# Designing a minibinder against a Castellaniella DUF2190 family protein

This site on a DUF2190 family protein from Castellaniella posed a problem of mixed chemistry. Alanine, glycine and larger hydrophobic residues lay among acidic and polar groups, so a binder had to cover an uneven nonpolar surface while leaving the polar groups with either water or a bonding partner.

The target sequence: MAIDYPQIAEGAHAAILDAGGPVTLIQPGASEYIPGQGMVTQPDIEHPCTGVVFDFGLHQSGAAFTAGSLIEAGDKQLYLSPEGVPAAIGPGFRVQAFGESFTVVSVKATAPAGVPVLYECQLRR

The starting binder, a three-helix design of 67 residues: QNSSEFKEVLKLARKIAKKEILELYGDTDSEYNKKLVNARSYAVAVKFLEENDDNLDEAIKELKKEI

Predicted starting complex, target first:
Amino acid sequence: MAIDYPQIAEGAHAAILDAGGPVTLIQPGASEYIPGQGMVTQPDIEHPCTGVVFDFGLHQSGAAFTAGSLIEAGDKQLYLSPEGVPAAIGPGFRVQAFGESFTVVSVKATAPAGVPVLYECQLRR
Amino acid sequence: QNSSEFKEVLKLARKIAKKEILELYGDTDSEYNKKLVNARSYAVAVKFLEENDDNLDEAIKELKKEI
């Protein structure tokens, strides 16, 4: 029996939108070395997305969110619908949601059979 | 269209999600926390499917162990 992951992705998007709302991903501008000028950094890129921010459980402090990234007190979880999320998403992105700003510490991409369903992000102030 | 087995995966995943949200916030009956449970249910469901090579019956078996 084949799994209809596109339909599941539609369901996940609707659930994330219903629980949360608009968030802005901020992709850091690329840096390059230019002979005669040194390092030059391009402007950041804003990506309007859909997400929900919530807490980690108290017992999760000190556990790994991803390999090499431990959950710290005060970290938040972000679920992102894939719509509008750039392929480059990863550590160093920032998130603006509900008047607050966070740094993306790590990301789990859930893309079964190559169909993106959601991203789970570890956020830190 | 997804099968009745996926609906079972999602139903079981919702039980895990509800337990997690109850632990976080002490409540799963508010409209907001119900919505959060629903969103988390998808993450749990897809995690178990991915970890079990998209095998619905194996995902159901593993979800039942977690409950």
């Amino acid at each position: 029996m084949a799994i209809d992951y596109p339909q599941i992705a539609e369901g996940a998007h609707a659930a994330i939108l219903d629980a949360g709302g608009p968030v802005t991903l901020i992709q850091p501008g690329a840096s390059e070395y230019i002979p005669g000028q040194g390092m030059v950094t391009q402007p950041d890129i804003e990506h309007p997305c859909t997400g929900v921010v919530f807490d980690f459980g108290l017992h999760q402090s000190g556990a790994a969110f991803t390999a090499g990234s431990l959950i710290e007190a005060g970290d938040k979880q972000l679920y992102l619908s894939p719509e509008g999320v750039p392929a480059a998403i990863g550590p160093g992105f920032r998130v603006q949601a509900f008047g607050e700003s966070f740094t993306v510490v790590s990301v789990k991409a859930t893309a079964p059979a190559g169909v993106p369903v959601l991203y789970e992000c570890q956020l830190r102030r | 269209q997804n099968s009745s087995e996926f609906k079972e995966v999602l139903k079981l995943a919702r039980k895990i999600a509800k337990k997690e949200i109850l632990e976080l916030y002490g409540d799963t009956d508010s409209e907001y926390n119900k919505k959060l449970v629903n969103a988390r249910s998808y993450a749990v469901a897809v995690k178990f499917l991915e970890e079990n090579d998209d095998n619905l019956d194996e995902a159901i078996k593993e979800l039942k162990k977690e409950i």

All structures and binding effects described here were computed, and only experiments could confirm them. Each candidate carried a replacement in the binder and was compared with the working design, the best one up to that point.

1. Asn2Gln lengthened a residue in the binder's opening loop that hydrogen-bonded to target Asp4 and Gln7 and touched Ile8. The candidate's predicted affinity for the target was maintained. Glutamine gave up those contacts and rested against target Ile3, suggesting that the original hydrogen bonds offered little net advantage.

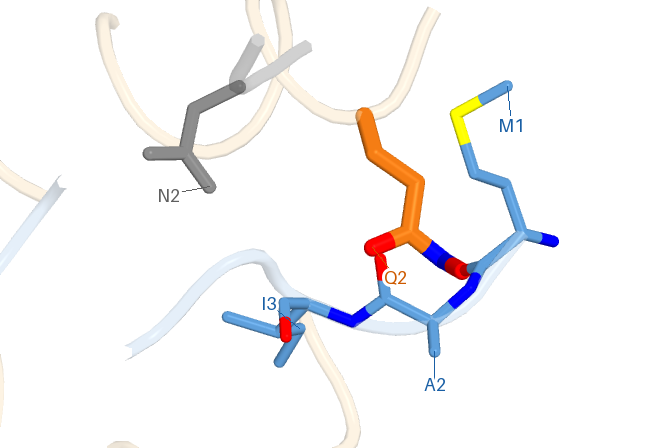
Asn2Gln near target Met1, Ala2 and Ile3, with the old binder overlaid on the new pose, the old side chain gray, the new one orange and target residues blue. Dashes in these pictures mark polar contacts in a single prediction; a bond that most other predictions lack is treated as absent in the text.

2. Asn38His placed a ring on helix 2 where asparagine only grazed target Ala15. The replacement left modelled binding unchanged. Histidine lay more fully against Ala15, but covering a lone methyl group probably offered little.

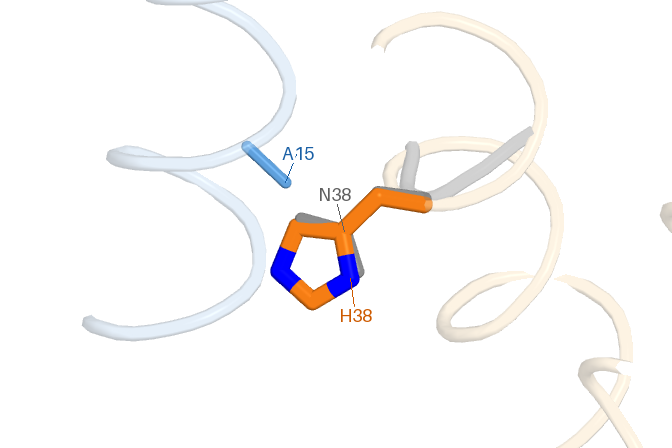
Asn38His beside target Ala15.

3. Tyr42Ala removed a helix 2 ring that lay across target Gly11, Ala12 and Ala15. With this replacement, the binder was predicted to be a far looser partner. Alanine reached only Ala12, and binder Asn2 lost hydrogen bonds to target Asp4 and Gln7. Small residues leave a flat patch on a helix, and the broad ring probably covered it as a methyl group could not. Tyrosine stayed.

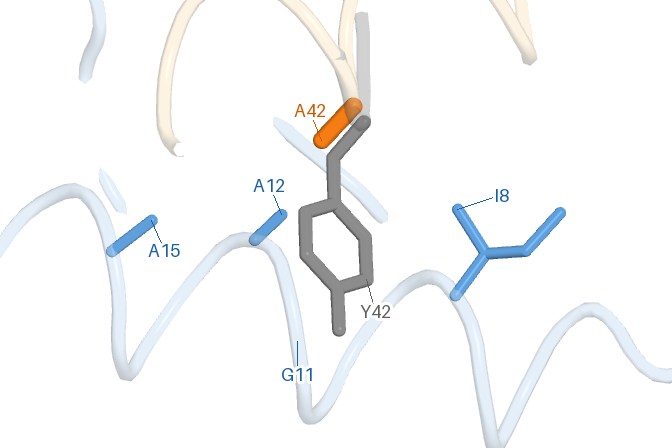
Tyr42Ala with target Ile8, Gly11, Ala12 and Ala15.

4. Glu23Asp shortened a helix 1 acid that hydrogen-bonded to target His59. This candidate was a comparable hit to the working design in the predictions. Aspartate made no lasting target contact, so the bond seemed dispensable, as polar contacts often are when water can substitute.

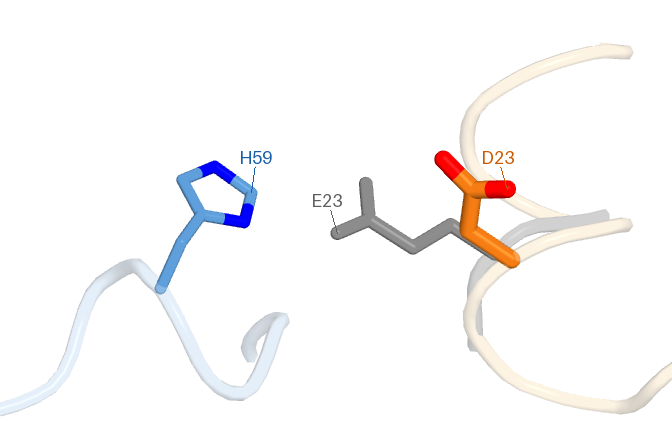
Glu23Asp near target His59.

5. Asp54Glu extended a residue in the loop between helices 2 and 3 that touched and hydrogen-bonded to target Tyr5. Computed affinity held steady. Glutamate kept those interactions and added a hydrogen bond to the backbone of target Ala113. Binder Val46 meanwhile lost contact with target Pro112, which may have offset any gain.

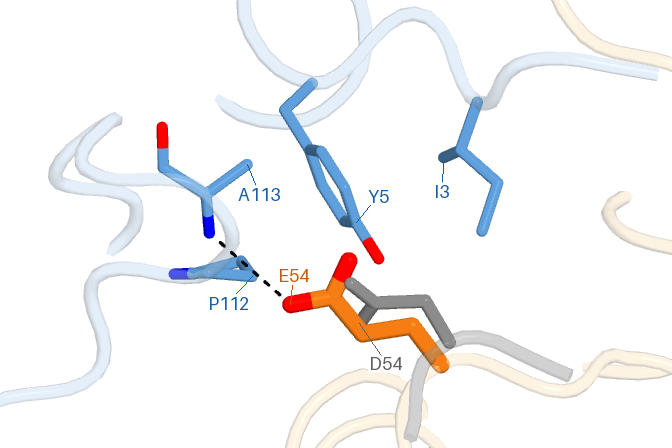
Asp54Glu with target Ile3, Tyr5, Pro112 and Ala113.

6. Asn2Pro put a rigid ring in place of the loop residue that met target Asp4, Gln7 and Ile8. It left predicted binding essentially unchanged. Proline, which cannot donate hydrogen bonds within a chain, simply leaned on Gln7, again suggesting that this polar network was optional.

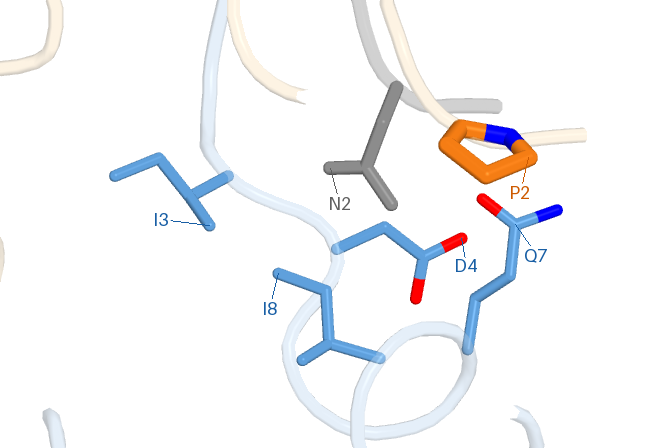
Asn2Pro with target Ile3, Asp4, Gln7 and Ile8.

7. Asn2Lys brought a positive charge to the same position, where asparagine bonded to target Asp4 and Gln7. The target was expected to find this binder an equivalent partner. Lysine touched target Met1 and formed no salt bridge with Asp4, while binder Leu24 gained contact with target Gly57. The chain ends may have been flexible enough to accept several arrangements.

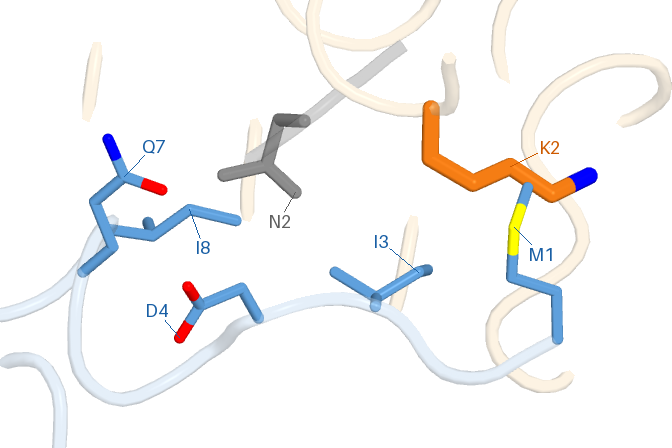
Asn2Lys with target Met1, Asp4, Gln7 and Ile8.

8. Asn2Leu exchanged the amide facing target Asp4, Gln7 and Ile8 for a hydrocarbon of similar size. The result was a predicted hit on a par with the working design. Leucine touched Gln7 and Ile8 and kept a bond from its own backbone to Gln7. Elsewhere, binder Leu24 reached target Gly57 and binder Val46 reached target Val117, but binder Arg40 lost its salt bridge to target Glu120. These shifts may have balanced out.

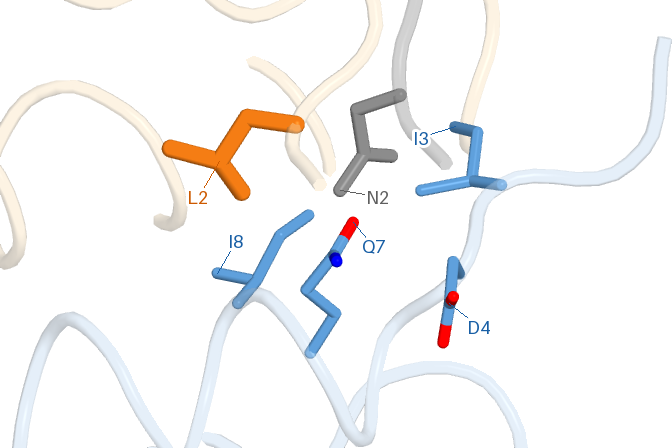
Asn2Leu with target Ile3, Asp4, Gln7 and Ile8.

9. Asn38Glu introduced an acid at the helix 2 position that brushed target Ala15. The candidate's modelled affinity was maintained. Glutamate made equally faint contact, so this position probably sat at the rim of the interface, where a charge could stay hydrated.

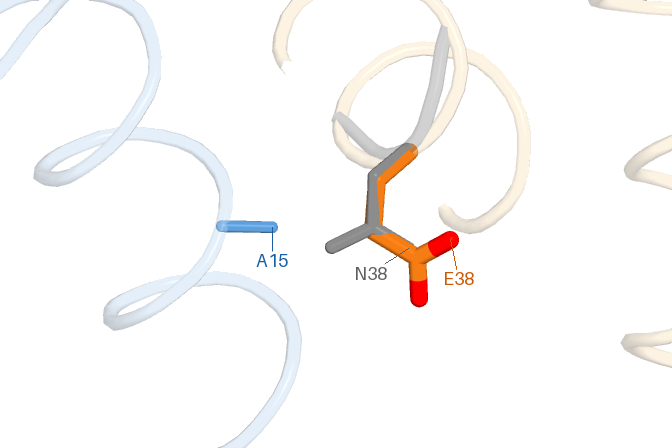
Asn38Glu beside target Ala15.

10. Glu58Lys reversed a charge on helix 3, at a residue with no persistent target contact. It made no appreciable difference to predicted binding. Lysine also stayed clear of the target. Binder Ala39 lost contact with target Ile16, and the bridge from binder Arg40 to target Glu120 disappeared again, hinting that it mattered little.

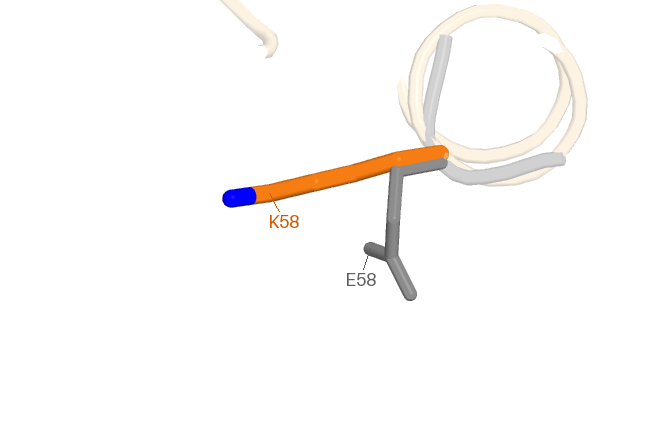
Glu58Lys, with no target residue near enough to show.

11. Leu24Tyr enlarged a helix 1 residue that rested against target Asp55. The binder became a looser partner in the predictions, and the replacement was dropped. Tyrosine touched target Phe54, Phe56, Gly57 and Gln60 but left Asp55, and binder Asn2 lost its backbone bond to target Gln7. Despite its wider reach, the bulky ring with its polar tip may have suited this spot less well than an aliphatic side chain.

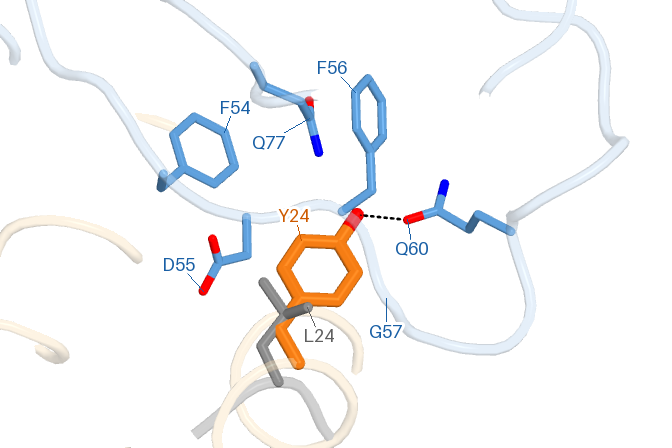
Leu24Tyr with target Phe54, Asp55, Phe56, Gly57 and Gln60.

12. Ala39Leu added bulk where helix 2 sat against target Ala15 and Ile16. This candidate was a weaker predicted hit than the working design. Leucine kept those neighbours and reached target Tyr79, and some new contacts formed elsewhere. However, binder Ala43 lost Tyr79, while target Asp55 lost its contact with binder Leu24 and a hydrogen bond to binder Tyr25. The larger side chain probably acted as a wedge that shifted the binder, and alanine stayed.

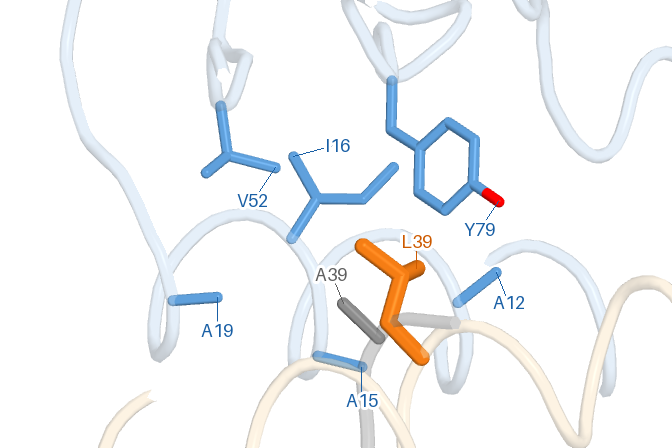
Ala39Leu with target Ala15, Ile16, Val52 and Tyr79.

13. Val46Ala trimmed a helix 2 residue touching target Thr110 and Pro112. Predicted affinity stayed about the same. Alanine met target Val117 instead, while binder Leu36, Ala43 and Glu50 gained contacts with target Val52, Leu118 and Thr110, respectively. The helix may have settled enough to compensate for the smaller side chain.

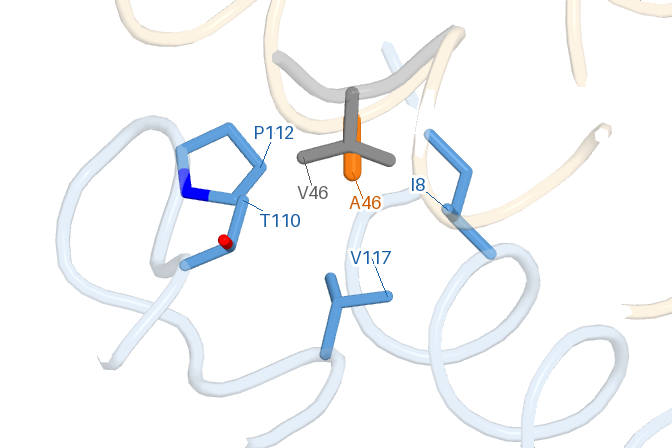
Val46Ala with target Ile8, Thr110, Pro112 and Val117.

14. Lys35Arg altered a helix 2 residue that lay against target Asp18 and Ala19 and formed a salt bridge with the aspartate. The replacement left computed binding unchanged. Arginine reproduced those interactions, and binder Leu24 picked up target Gly57. Either long, positive side chain seemed to serve, and the starting binder remained the working design.

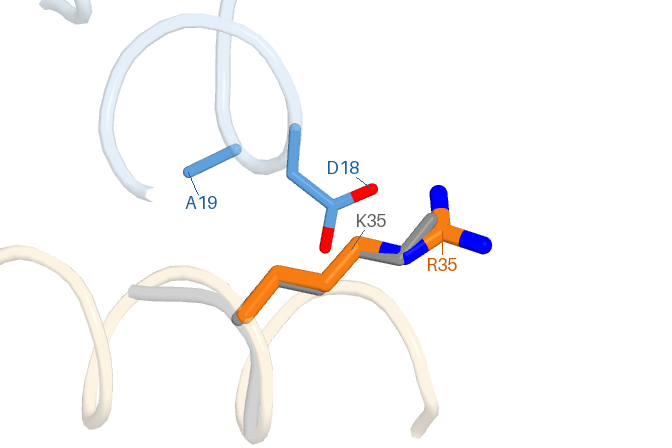
Lys35Arg beside target Asp18 and Ala19.

15. Leu24Ile moved the branch point of the helix 1 side chain that touched target Asp55. The target was predicted to find this binder a tighter partner, and it became the working design. Isoleucine retained Asp55 and added target Phe56 and Gly57, although binder Asn2 lost its backbone bond to target Gln7. Unlike tyrosine, this compact side chain apparently fitted more of the target loop without abandoning the original contact.

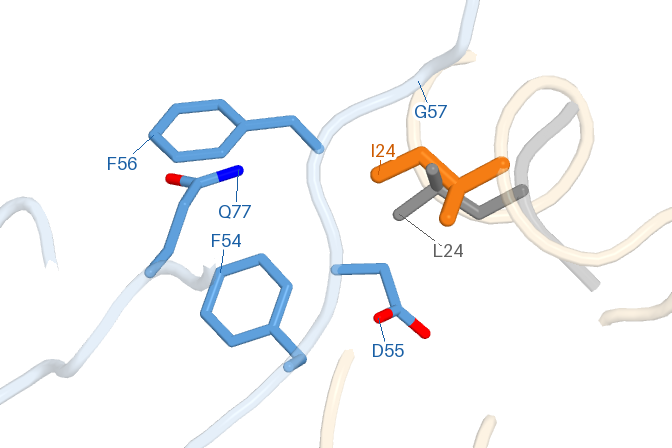
Leu24Ile with target Phe54, Asp55, Phe56 and Gly57.

16. Arg40Met removed a charge from helix 2. In the new working design, the arginine hydrogen-bonded to target Gln77 and Tyr79 and lay against the tyrosine. The candidate was a stronger predicted hit and was carried forward. Methionine nestled against target Phe54 and Tyr79. The backbones of binder Gln1 and Asn2 also gained hydrogen bonds to target Gln7, as did binder Glu20 to target His59. A flexible nonpolar chain probably suited the aromatic patch while avoiding the cost of stripping water from a charge.

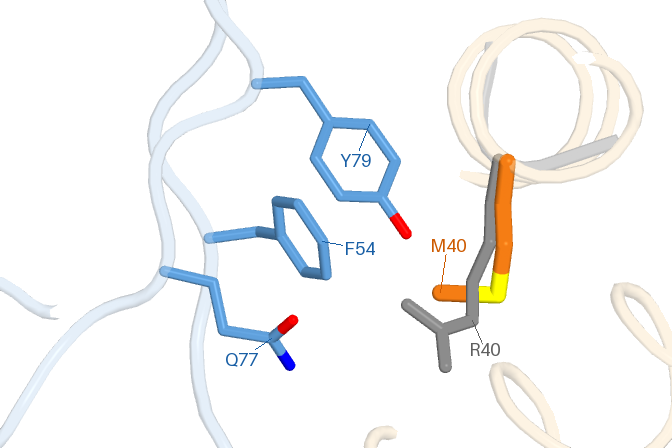
Arg40Met with target Phe54, Gln77 and Tyr79.

17. Lys47Arg exchanged basic residues at a helix 2 position lacking any stable target contact. The candidate's expected affinity was maintained. Arginine found no partner either, so the target presumably met much the same surface.

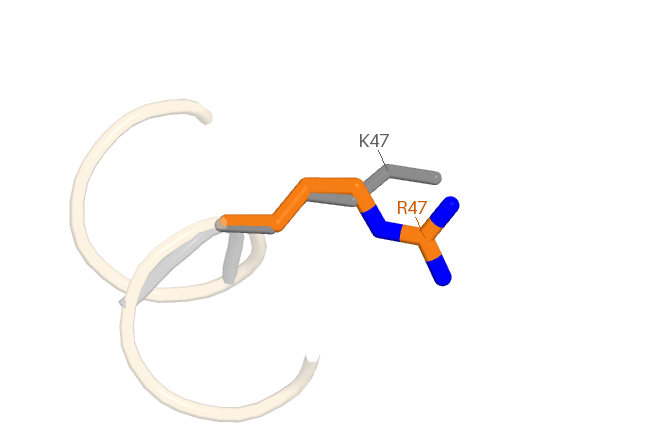
Lys47Arg, with no target residue near enough to show.

18. Leu36Lys put a charge on helix 2 where leucine touched target Val52 and Phe54. It left predicted binding about the same. Lysine kept those contacts, probably through its hydrocarbon stem, and hydrogen-bonded to the backbone of target Val53 as binder Tyr32 ceased to do so. Binder Ile21 gained target Phe54, but binder Ile24 lost target Gly57 and binder Gln1 lost its backbone bond to target Gln7. The trade appeared roughly even, and leucine stayed.

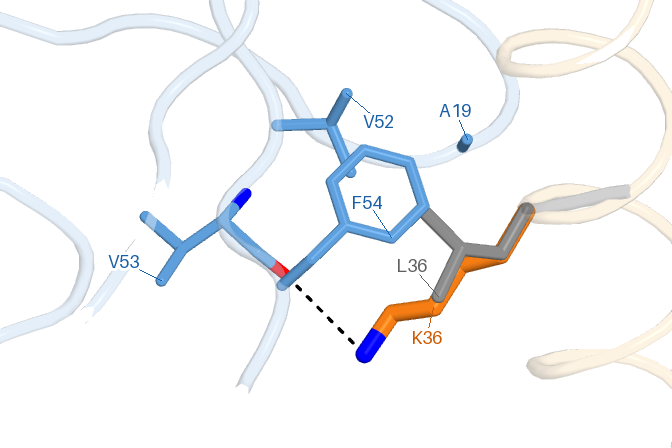
Leu36Lys with target Ala19, Val52, Val53 and Phe54.

19. Val46Ala was tried again, now in a working design whose valine touched target Thr110, Pro112 and Val117. The binder was modelled as an equivalent partner, so valine stayed. Alanine kept Pro112 and Val117, while binder Glu50 took over Thr110 and bonded to the backbone of target Ala111. Binder Glu23 also bonded to target His59, whereas binder Asn2 and Leu49 lost target Ile8 and Ile3, respectively. Neighbours again seemed to compensate.

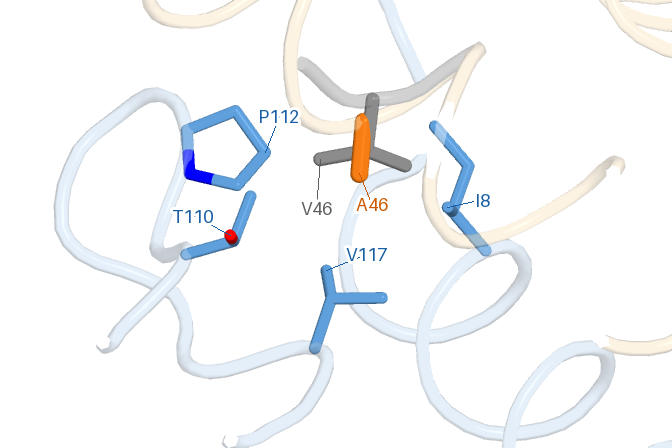
Val46Ala among target Ile8, Thr110, Pro112 and Val117.

The best design overall carried Leu24Ile + Arg40Met. It was predicted to bind far better than the starting binder, and its interface was modelled with confidence.

The final sequence: QNSSEFKEVLKLARKIAKKEILEIYGDTDSEYNKKLVNAMSYAVAVKFLEENDDNLDEAIKELKKEI

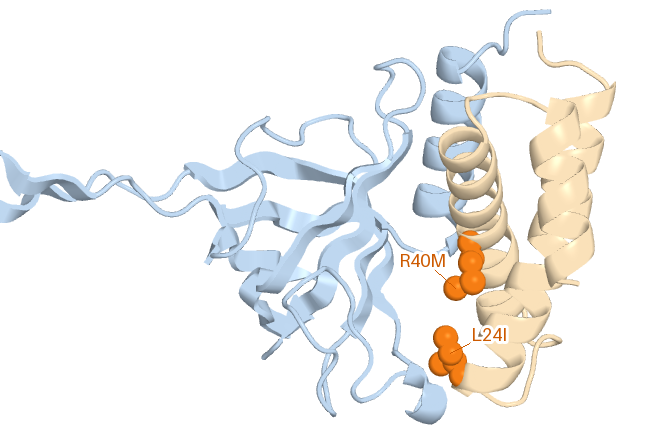
The final complex, with the target pale blue, the binder pale orange and the Leu24Ile + Arg40Met side chains as orange spheres.

The predictions favored a closely fitted, largely nonpolar face on binder helix 2. This meant a broad ring at position 42 over target Gly11, Ala12 and Ala15, a small residue at 39 against target Ala15 and Ile16, and methionine at 40 against target Phe54 and Tyr79. On helix 1, they favored isoleucine at 24 along the target loop from Asp55 to Gly57. Binder Tyr25 hydrogen-bonded to that loop, but its importance was never tested directly.

Either lysine or arginine served at binder position 35, opposite target Asp18, and positions 2, 23, 36, 38, 46, 47, 54 and 58 tolerated the replacements tried without benefiting. The changes to avoid were stripping the ring from 42, crowding 39 and placing tyrosine at 24. Across this site, the predictions favored side chains of matching shape over those that merely reached more residues or added hydrogen bonds.